# Shaping a minibinder against a Pop8-like protein

The starting design is a helical minibinder of 76 residues. It lays its second and third helices, and the loop between them, across the helices and strands of its target, the Ribonucleases P/MRP subunit Pop8-like domain-containing protein from Apatococcus.

Target sequence: MNDAEAKELPGRPKGTPRCLSSSQTTLQLAVLFEGRERTLRQQALAKLLQASLKQLYGVIGGAVAFDILSYDEMSASARIQVNSRDELKLKTAAAVVSSHQGTPCLIQVRPTLPLS

Starting binder sequence: SEEREEAIEKLEEKAEELKDENPVLAALLVAIVKHVKVFKSEKRRKEAIEQLKEEVLELSGDMEEVKENIKKVIEN

The predicted pose of the binder on its target:
Amino acid sequence: MNDAEAKELPGRPKGTPRCLSSSQTTLQLAVLFEGRERTLRQQALAKLLQASLKQLYGVIGGAVAFDILSYDEMSASARIQVNSRDELKLKTAAAVVSSHQGTPCLIQVRPTLPLS
Amino acid sequence: SEEREEAIEKLEEKAEELKDENPVLAALLVAIVKHVKVFKSEKRRKEAIEQLKEEVLELSGDMEEVKENIKKVIEN
Repeated sequence: MNDAEAKELPGRPKGTPRCLSSSQTTLQLAVLFEGRERTLRQQALAKLLQASLKQLYGVIGGAVAFDILSYDEMSASARIQVNSRDELKLKTAAAVVSSHQGTPCLIQVRPTLPLS
Repeated sequence: SEEREEAIEKLEEKAEELKDENPVLAALLVAIVKHVKVFKSEKRRKEAIEQLKEEVLELSGDMEEVKENIKKVIEN
């Protein structure tokens, strides 16, 4: 509904989907367990982040859309795409996680790989 | 160590003070305390706390008392 979200750029075609016209950022996250390494399923990571977002920001403010672009279950590492305006929310939500199903863990936000 | 426990208490007190004014910052301080209590590995504690410290600084600016207590928790 809000035309400001479409943010018409000079020369840009009308009708571009809003999520494509929004600035996106990609975060690299890794889940680290103490001691014995446990596998973590992609859906479990998503639920951890969603629960943390809800706890921190409430039902509305924590309804942050993110897309897990790739996931390696063995290393519990993910590349996650999120709107740049929500990057800090997602980083903070990841940083406050301290356990999964009673097992201590942390979610490390890693630097973007620079190999360019 | 007594210095670490005192710093933990001060961080918990600060989190309670901030609860209404800056609930995200309060949650970050609580998370620091949780990670210290939950992780036995110094490496994992340091990794988690350093990341949380960076978020605290990004949100709070320059809170010297909080920074000092986080440092004490990391070092002890």

Every structure and effect on binding described here comes from computation, not experiment.

On binder helix 2, Val24 meets target Tyr57, Leu28 and Ala31 cover target Val96, and His35 hydrogen-bonds to the backbone of target Val97. The following loop uses its own backbone to hold target Glu34. On helix 3, Ala48 faces target Leu106, and Gln51 hydrogen-bonds to the backbone of target Ile107 and Val109.

Each variant is made from the best design so far, called the incumbent, and compared with it. Residues belong to the binder unless marked as the target's.

## The helical face and its connecting loop

The first variant is Ala31Leu + Phe39Leu + Ala48Leu. The alanines touch target Val96 and Leu106, respectively, while Phe39 lies against target Glu34, Pro104, Cys105 and Leu106. Where these replacements are made, predicted affinity falls steeply. The model finds no reliable placement for the binder. Larger side chains at two close contacts may hold the surfaces apart, although no single replacement can be blamed.

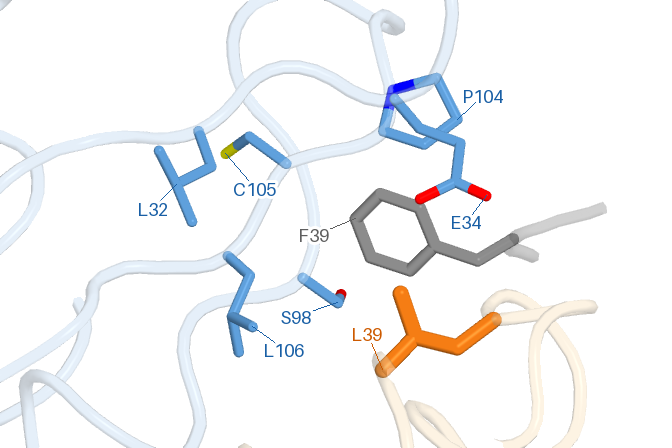
Phe39Leu near target Glu34, Pro104, Cys105 and Leu106, with the old side chain gray, the new one orange and target residues blue. Dashes in these pictures mark polar contacts in a single prediction; some don't hold up in repeat predictions, and the text doesn't count them.

Leu28Arg + Glu47Gln + Leu52Ile changes two leucines that together cover target Thr92, Ala95 and Val96, and a glutamate at the fringe of the target's strands. In this variant, the modelled interaction is weakened. Arg28 hydrogen-bonds to target Thr92 and Gln47 meets target Leu32, but neither Arg28 nor Ile52 retains contact with target Val96. The new polar bond probably cannot repay the lost hydrophobic packing.

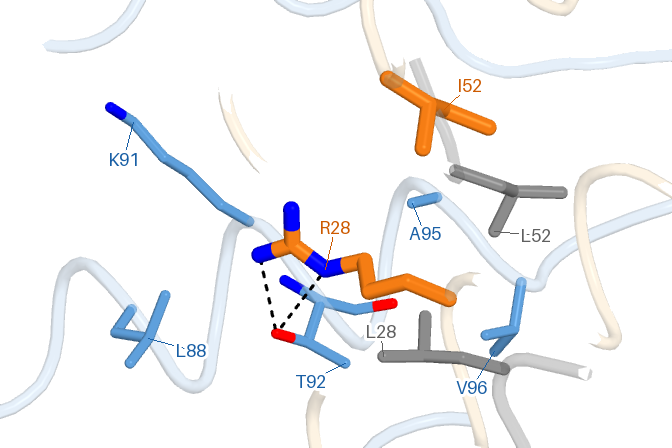
Leu28Arg and Leu52Ile beside target Thr92, Ala95 and Val96.

Leu28Ile alters just the leucine resting on target Thr92 and Val96. Taken alone, it is predicted to bind about as tightly as the incumbent, which remains the starting design. Ile28 keeps only the contact with target Thr92, against which Glu55 now also packs. Position 28 apparently need not reach target Val96 while Ala31 and Leu52 cover it.

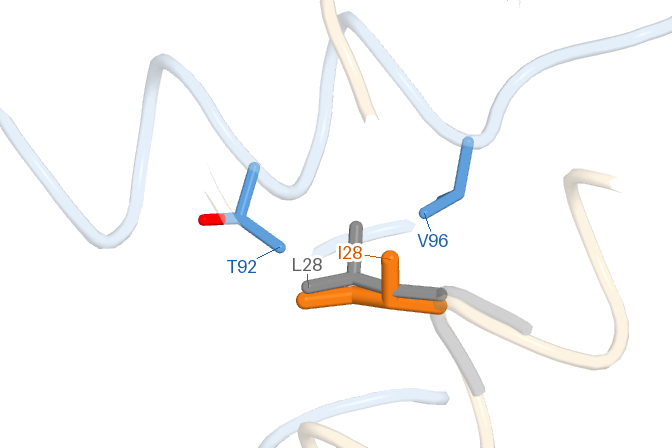
Leu28Ile beside target Thr92 and Val96.

Phe39Met + Arg44Leu + Glu47Lys replaces the ring beside target Pro104 and Cys105, an arginine touching target Leu32, and the fringe glutamate. For this variant, computed binding improves greatly, and it becomes the incumbent. Leu44 spans target Leu32, Glu34 and Leu106, Met39 keeps most of the ring's partners, and Lys47 reaches target Leu32. Placing a leucine against two target leucines is a plausible source of the gain, though the three effects cannot be separated.

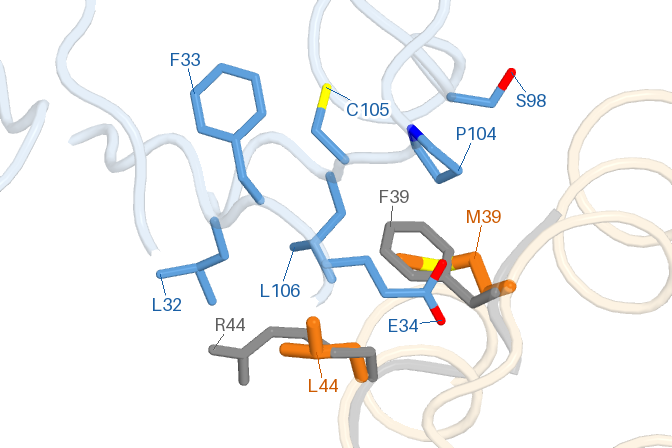
Phe39Met and Arg44Leu among target Leu32, Glu34, Pro104, Cys105 and Leu106.

## Along the target's strands and helix

In Lys34Arg + Leu44Tyr + Glu55Asp, the newly placed leucine changes along with a lysine that grazes target Ser98 and a glutamate that touches target Lys91 and hydrogen-bonds to target Thr92. Carrying these replacements, the binder is impaired in predicted binding. Arg34 meets target Ser98 and Tyr44 adds target Phe33, but Asp55 hardly reaches the target helix. The salt bridge from Glu58 to target Lys91 also disappears. Looser contact with that helix may outweigh the additions.

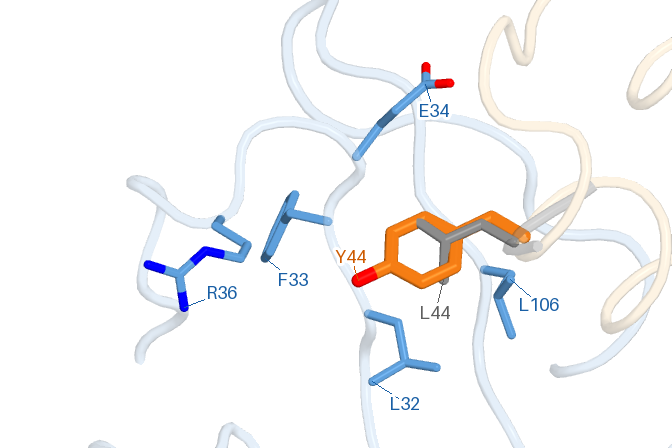
Leu44Tyr near target Leu32, Phe33, Glu34 and Leu106.

Leu28Val + Val38Ile + Glu55Thr changes the same glutamate, the leucine on target Thr92 and Val96, and a valine just brushing target Glu34 and Pro104. This binder is predicted to bind better than the incumbent and takes its place. Ile38 settles against target Ser98 and Pro104, Thr55 rests on target Thr92, and Val28 makes little contact. Gln51 also regains target Ala95. Better nonpolar packing may explain the gain, and the hydrogen bond from position 55 appears dispensable.

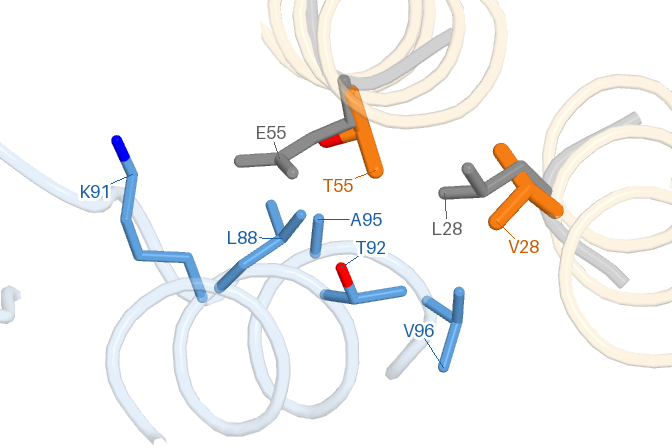
Glu55Thr and Leu28Val near target Lys91, Thr92, Ala95 and Val96.

His35Val + Leu44Val + Ala48Tyr replaces the histidine bonded to target Val97, the leucine now on target Leu32 and Glu34, and the alanine on target Leu106. With these changes, modelled affinity drops sharply. Tyr48 hydrogen-bonds to the backbone of target Ala95, Val96 and Val97, yet both new valines make scant contact, and Lys34 and Ile38 lose target Ser98. The bulky ring may win its bonds by displacing its neighbours.

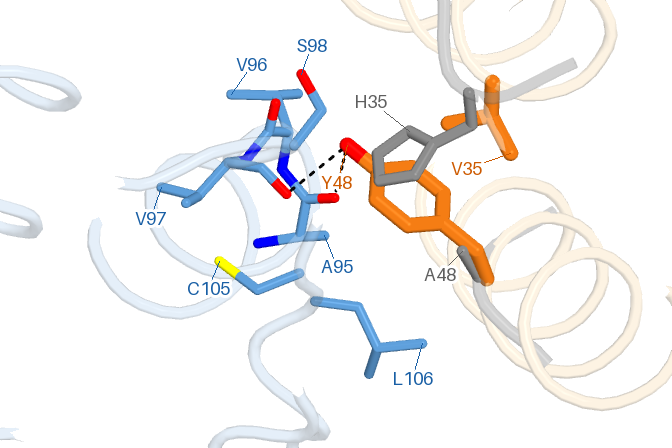
Ala48Tyr and His35Val near target Ala95, Val96, Val97, Ser98 and Leu106.

## The rim and beyond

Ser60Gly changes a residue in the loop after helix 3 that has no lasting contact with the target. In this variant, the predicted interaction is strengthened, and Gly60 is carried forward. The glycine has no steady partner either, so contacts do not explain the result. Glycine can adopt backbone angles unfavourable to other residues, which might ease the turn out of the helix.

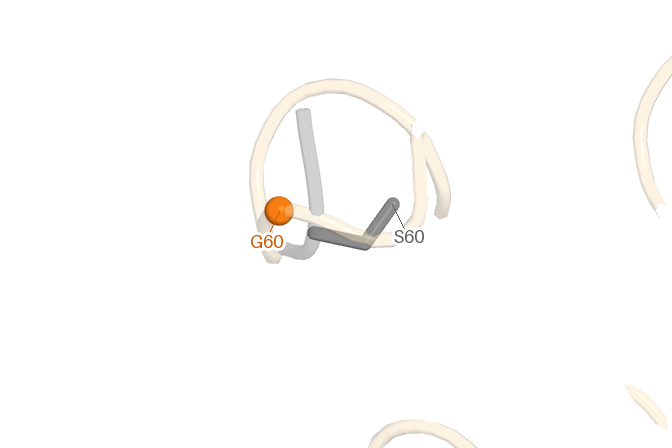
Ser60Gly, with no target residue close enough to be drawn.

Glu58Leu replaces a side chain that leans on target Leu88 and forms a salt bridge with target Lys91. On its own, this variant is expected to bind about as tightly as the incumbent, and it is not retained. Leu58 keeps the packing without the charge pair. Either the salt bridge is worth little, as is common at exposed sites, or the leucine compensates for it.

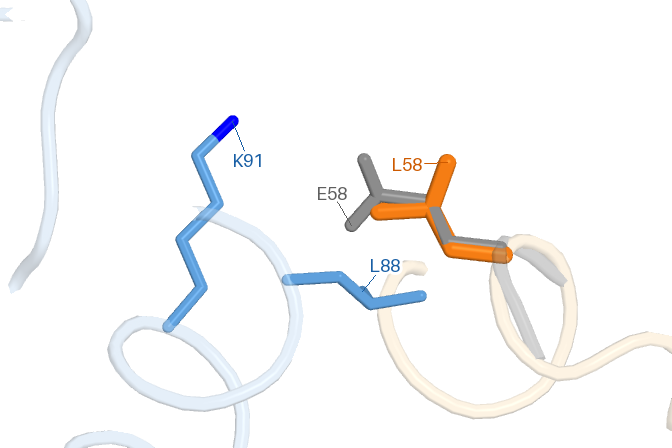
Glu58Leu beside target Leu88 and Lys91.

Ile38Tyr puts a ring where isoleucine touches target Ser98 and Pro104. For this variant, computed binding persists essentially unchanged, and Ile38 stays. Tyr38 only skims the target, and His35 loses its hydrogen bond, while Met39 gains target Glu34 and Pro104 and Leu44 gains target Leu106. The neighbours seem to make up the losses.

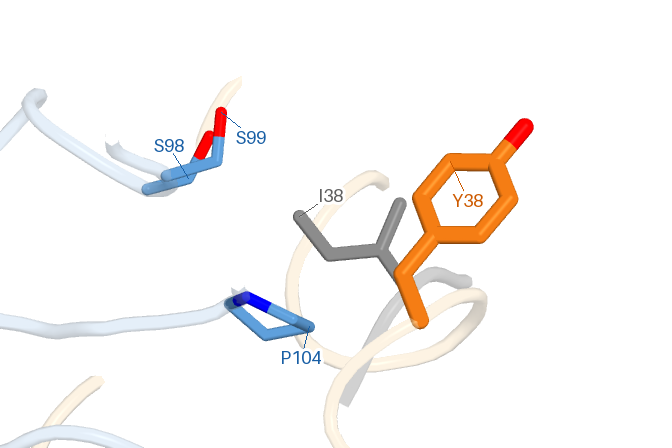
Ile38Tyr beside target Ser98, Ser99 and Pro104.

Lys10Glu + Ala26Ser + Lys72Val alters positions on helices 1, 2 and 4, none in steady contact with the target. Carrying them, the binder is about unchanged in predicted binding, and the incumbent stands. The new residues also stay off the interface, which probably explains the tolerance, although Gln51 loses its contact with target Gln108.

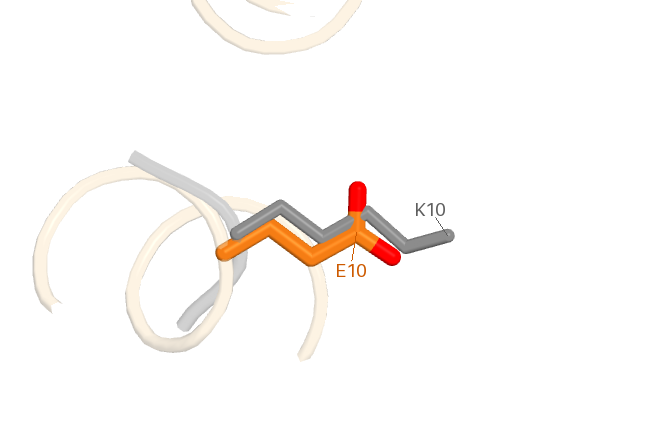
Lys10Glu, with no target residue near enough to appear.

## The strand edge and its neighbours

Ile38Tyr + Gln51Trp + Glu58Phe revisits the rim contacts with target Pro104 and Leu88 and also replaces the glutamine bonded to target Ile107 and Val109. In the model, this binder binds far worse than the incumbent. Trp51 touches target Ala95 and Val109 but makes neither backbone hydrogen bond. Tyr38 again makes little contact, and Phe58 keeps target Leu88. Since Tyr38 and a nonpolar residue at 58 are each tolerated separately, Gln51Trp is the likeliest cause.

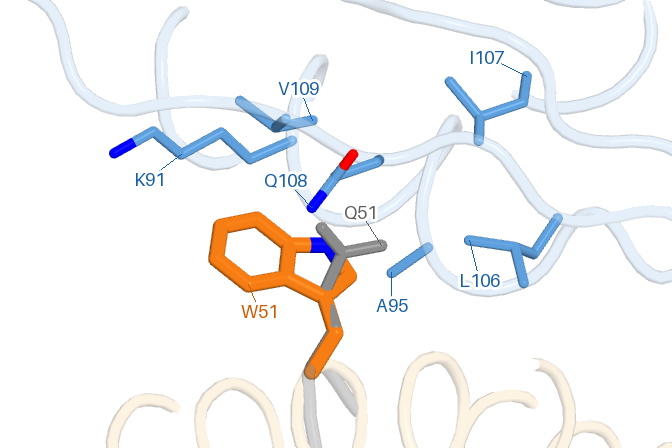
Gln51Trp near target Ala95, Ile107, Gln108 and Val109.

Leu44Val + Ala48Leu + Leu52Ile reshapes the stripe of helix 3 that runs from target Leu32 past Leu106 to Ala95 and Val96. Where these replacements are made, predicted affinity falls a long way. Val44 and Leu48 both touch target Leu106, but Ile52 nearly leaves the target, and Lys34 and Ile38 again lose target Ser98. All three remain hydrophobic, so shape is the probable problem: extra bulk at 48, and branching close to the backbone at 44 and 52.

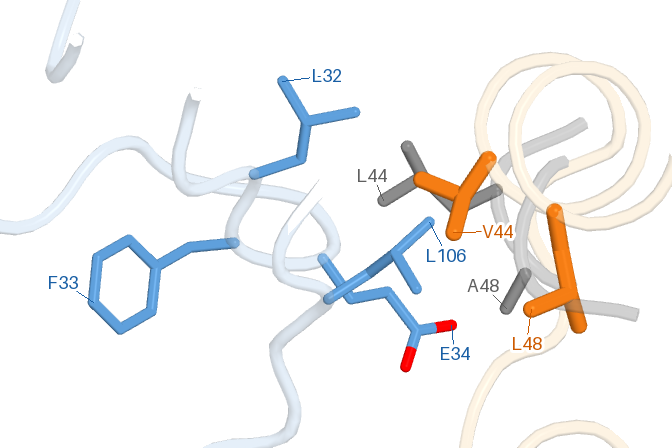
Leu44Val and Ala48Leu near target Leu32, Phe33, Glu34 and Leu106.

Ala27Ile + Val28Met + Lys47Val changes three residues in only glancing contact: Ala27 with target Leu56, Val28 with target Thr92 and Val96, and Lys47 with the target's strands. Here the computed interaction is weakened. Yet Ile27 now meets target Gln55 and Leu56, Met28 covers target Thr92 and Val96, and Val47 touches target Leu106 and Gln108. These added contacts do not explain the loss, and they show that touching more surface need not mean fitting better.

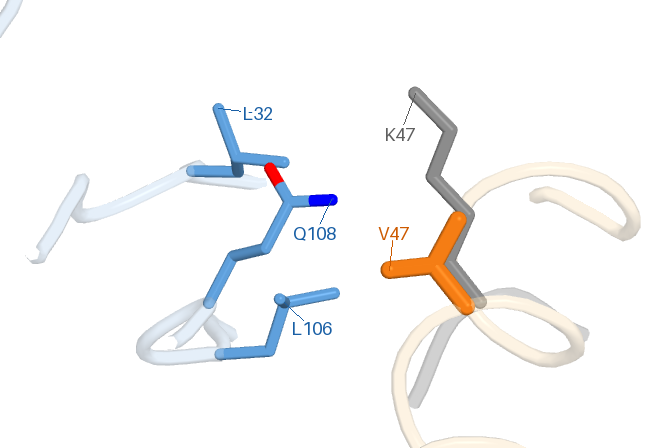
Lys47Val beside target Leu32, Leu106 and Gln108.

Val24Ser + Ile38Met + Lys40Arg replaces the valine on target Tyr57, the isoleucine on target Ser98 and Pro104, and a lysine whose backbone bonds to target Glu34. This variant is expected to bind less tightly than the incumbent. Arg40 preserves the backbone bond and Ser24 still meets target Tyr57, but Met38 makes little contact and Gln51 loses some packing. Because position 38 can give up its contacts without penalty, a small polar serine against the aromatic ring is a reasonable suspect.

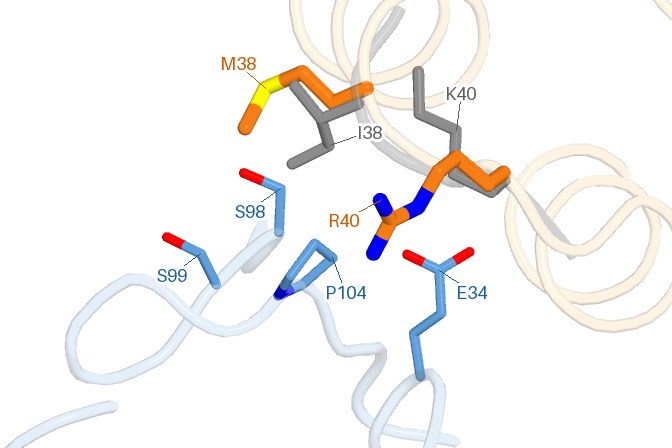
Ile38Met and Lys40Arg near target Glu34, Ser98, Ser99 and Pro104.

Lys40Leu + Gln51Leu + Leu59Val changes the residues bonded to target Glu34 and to the target's strand backbone, together with a leucine on target Leu88. For this variant, predicted binding deteriorates severely. Leu40 and Leu51 touch target Glu34 and Ala95, respectively, without the former hydrogen bonds, and Val59 shifts to target Thr92. Leucine cannot supply glutamine's amide, and the lost backbone bond at 40 suggests that the loop also moves.

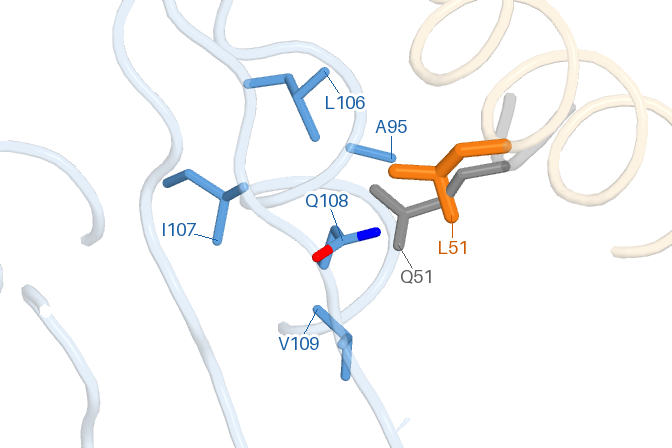
Gln51Leu near target Ala95, Ile107, Gln108 and Val109.

## The interface as a whole

The best design is the incumbent established by Ser60Gly. It carries Leu28Val + Val38Ile + Phe39Met + Arg44Leu + Glu47Lys + Glu55Thr + Ser60Gly, has a confidently modelled interface, and is predicted to bind far better than the starting design.

Final binder sequence: SEEREEAIEKLEEKAEELKDENPVLAAVLVAIVKHVKIMKSEKLRKKAIEQLKETVLELGGDMEEVKENIKKVIEN

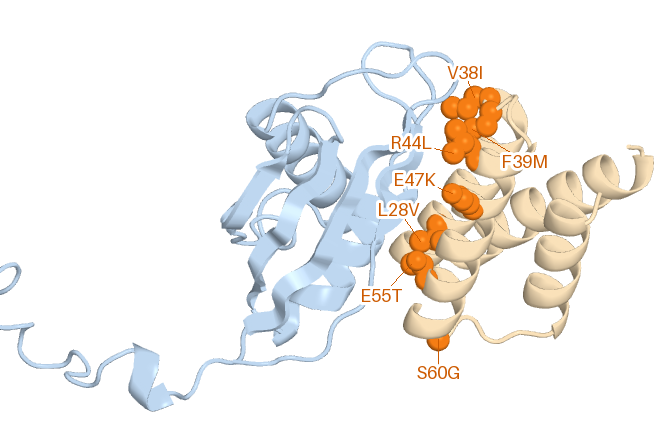
The final complex, with the target pale blue, the binder pale orange and side chains that differ from the start shown as orange spheres.

The predictions favor a close hydrophobic fit along helix 3, held by hydrogen bonds: Leu44 on target Leu32, a small Ala48 on target Leu106, Leu52 on target Ala95 and Val96, and Gln51 bonded to the backbone of target Ile107 and Val109. Around this core, they favor nonpolar Val24, small Ala31, His35 beside target Ser98, Thr55 on target Thr92, and a loop that carries Met39 and presents its backbone to target Glu34. Glycine at 60 helps without steady contact, while positions 28, 38 and 58 allow some variation.

The changes to avoid are added bulk at 48, hydrophobic substitutes for Gln51, and β-branched residues at 44 or 52. Each occurs only alongside other replacements, so its individual cost is inferred, but every variant containing one is predicted to bind worse.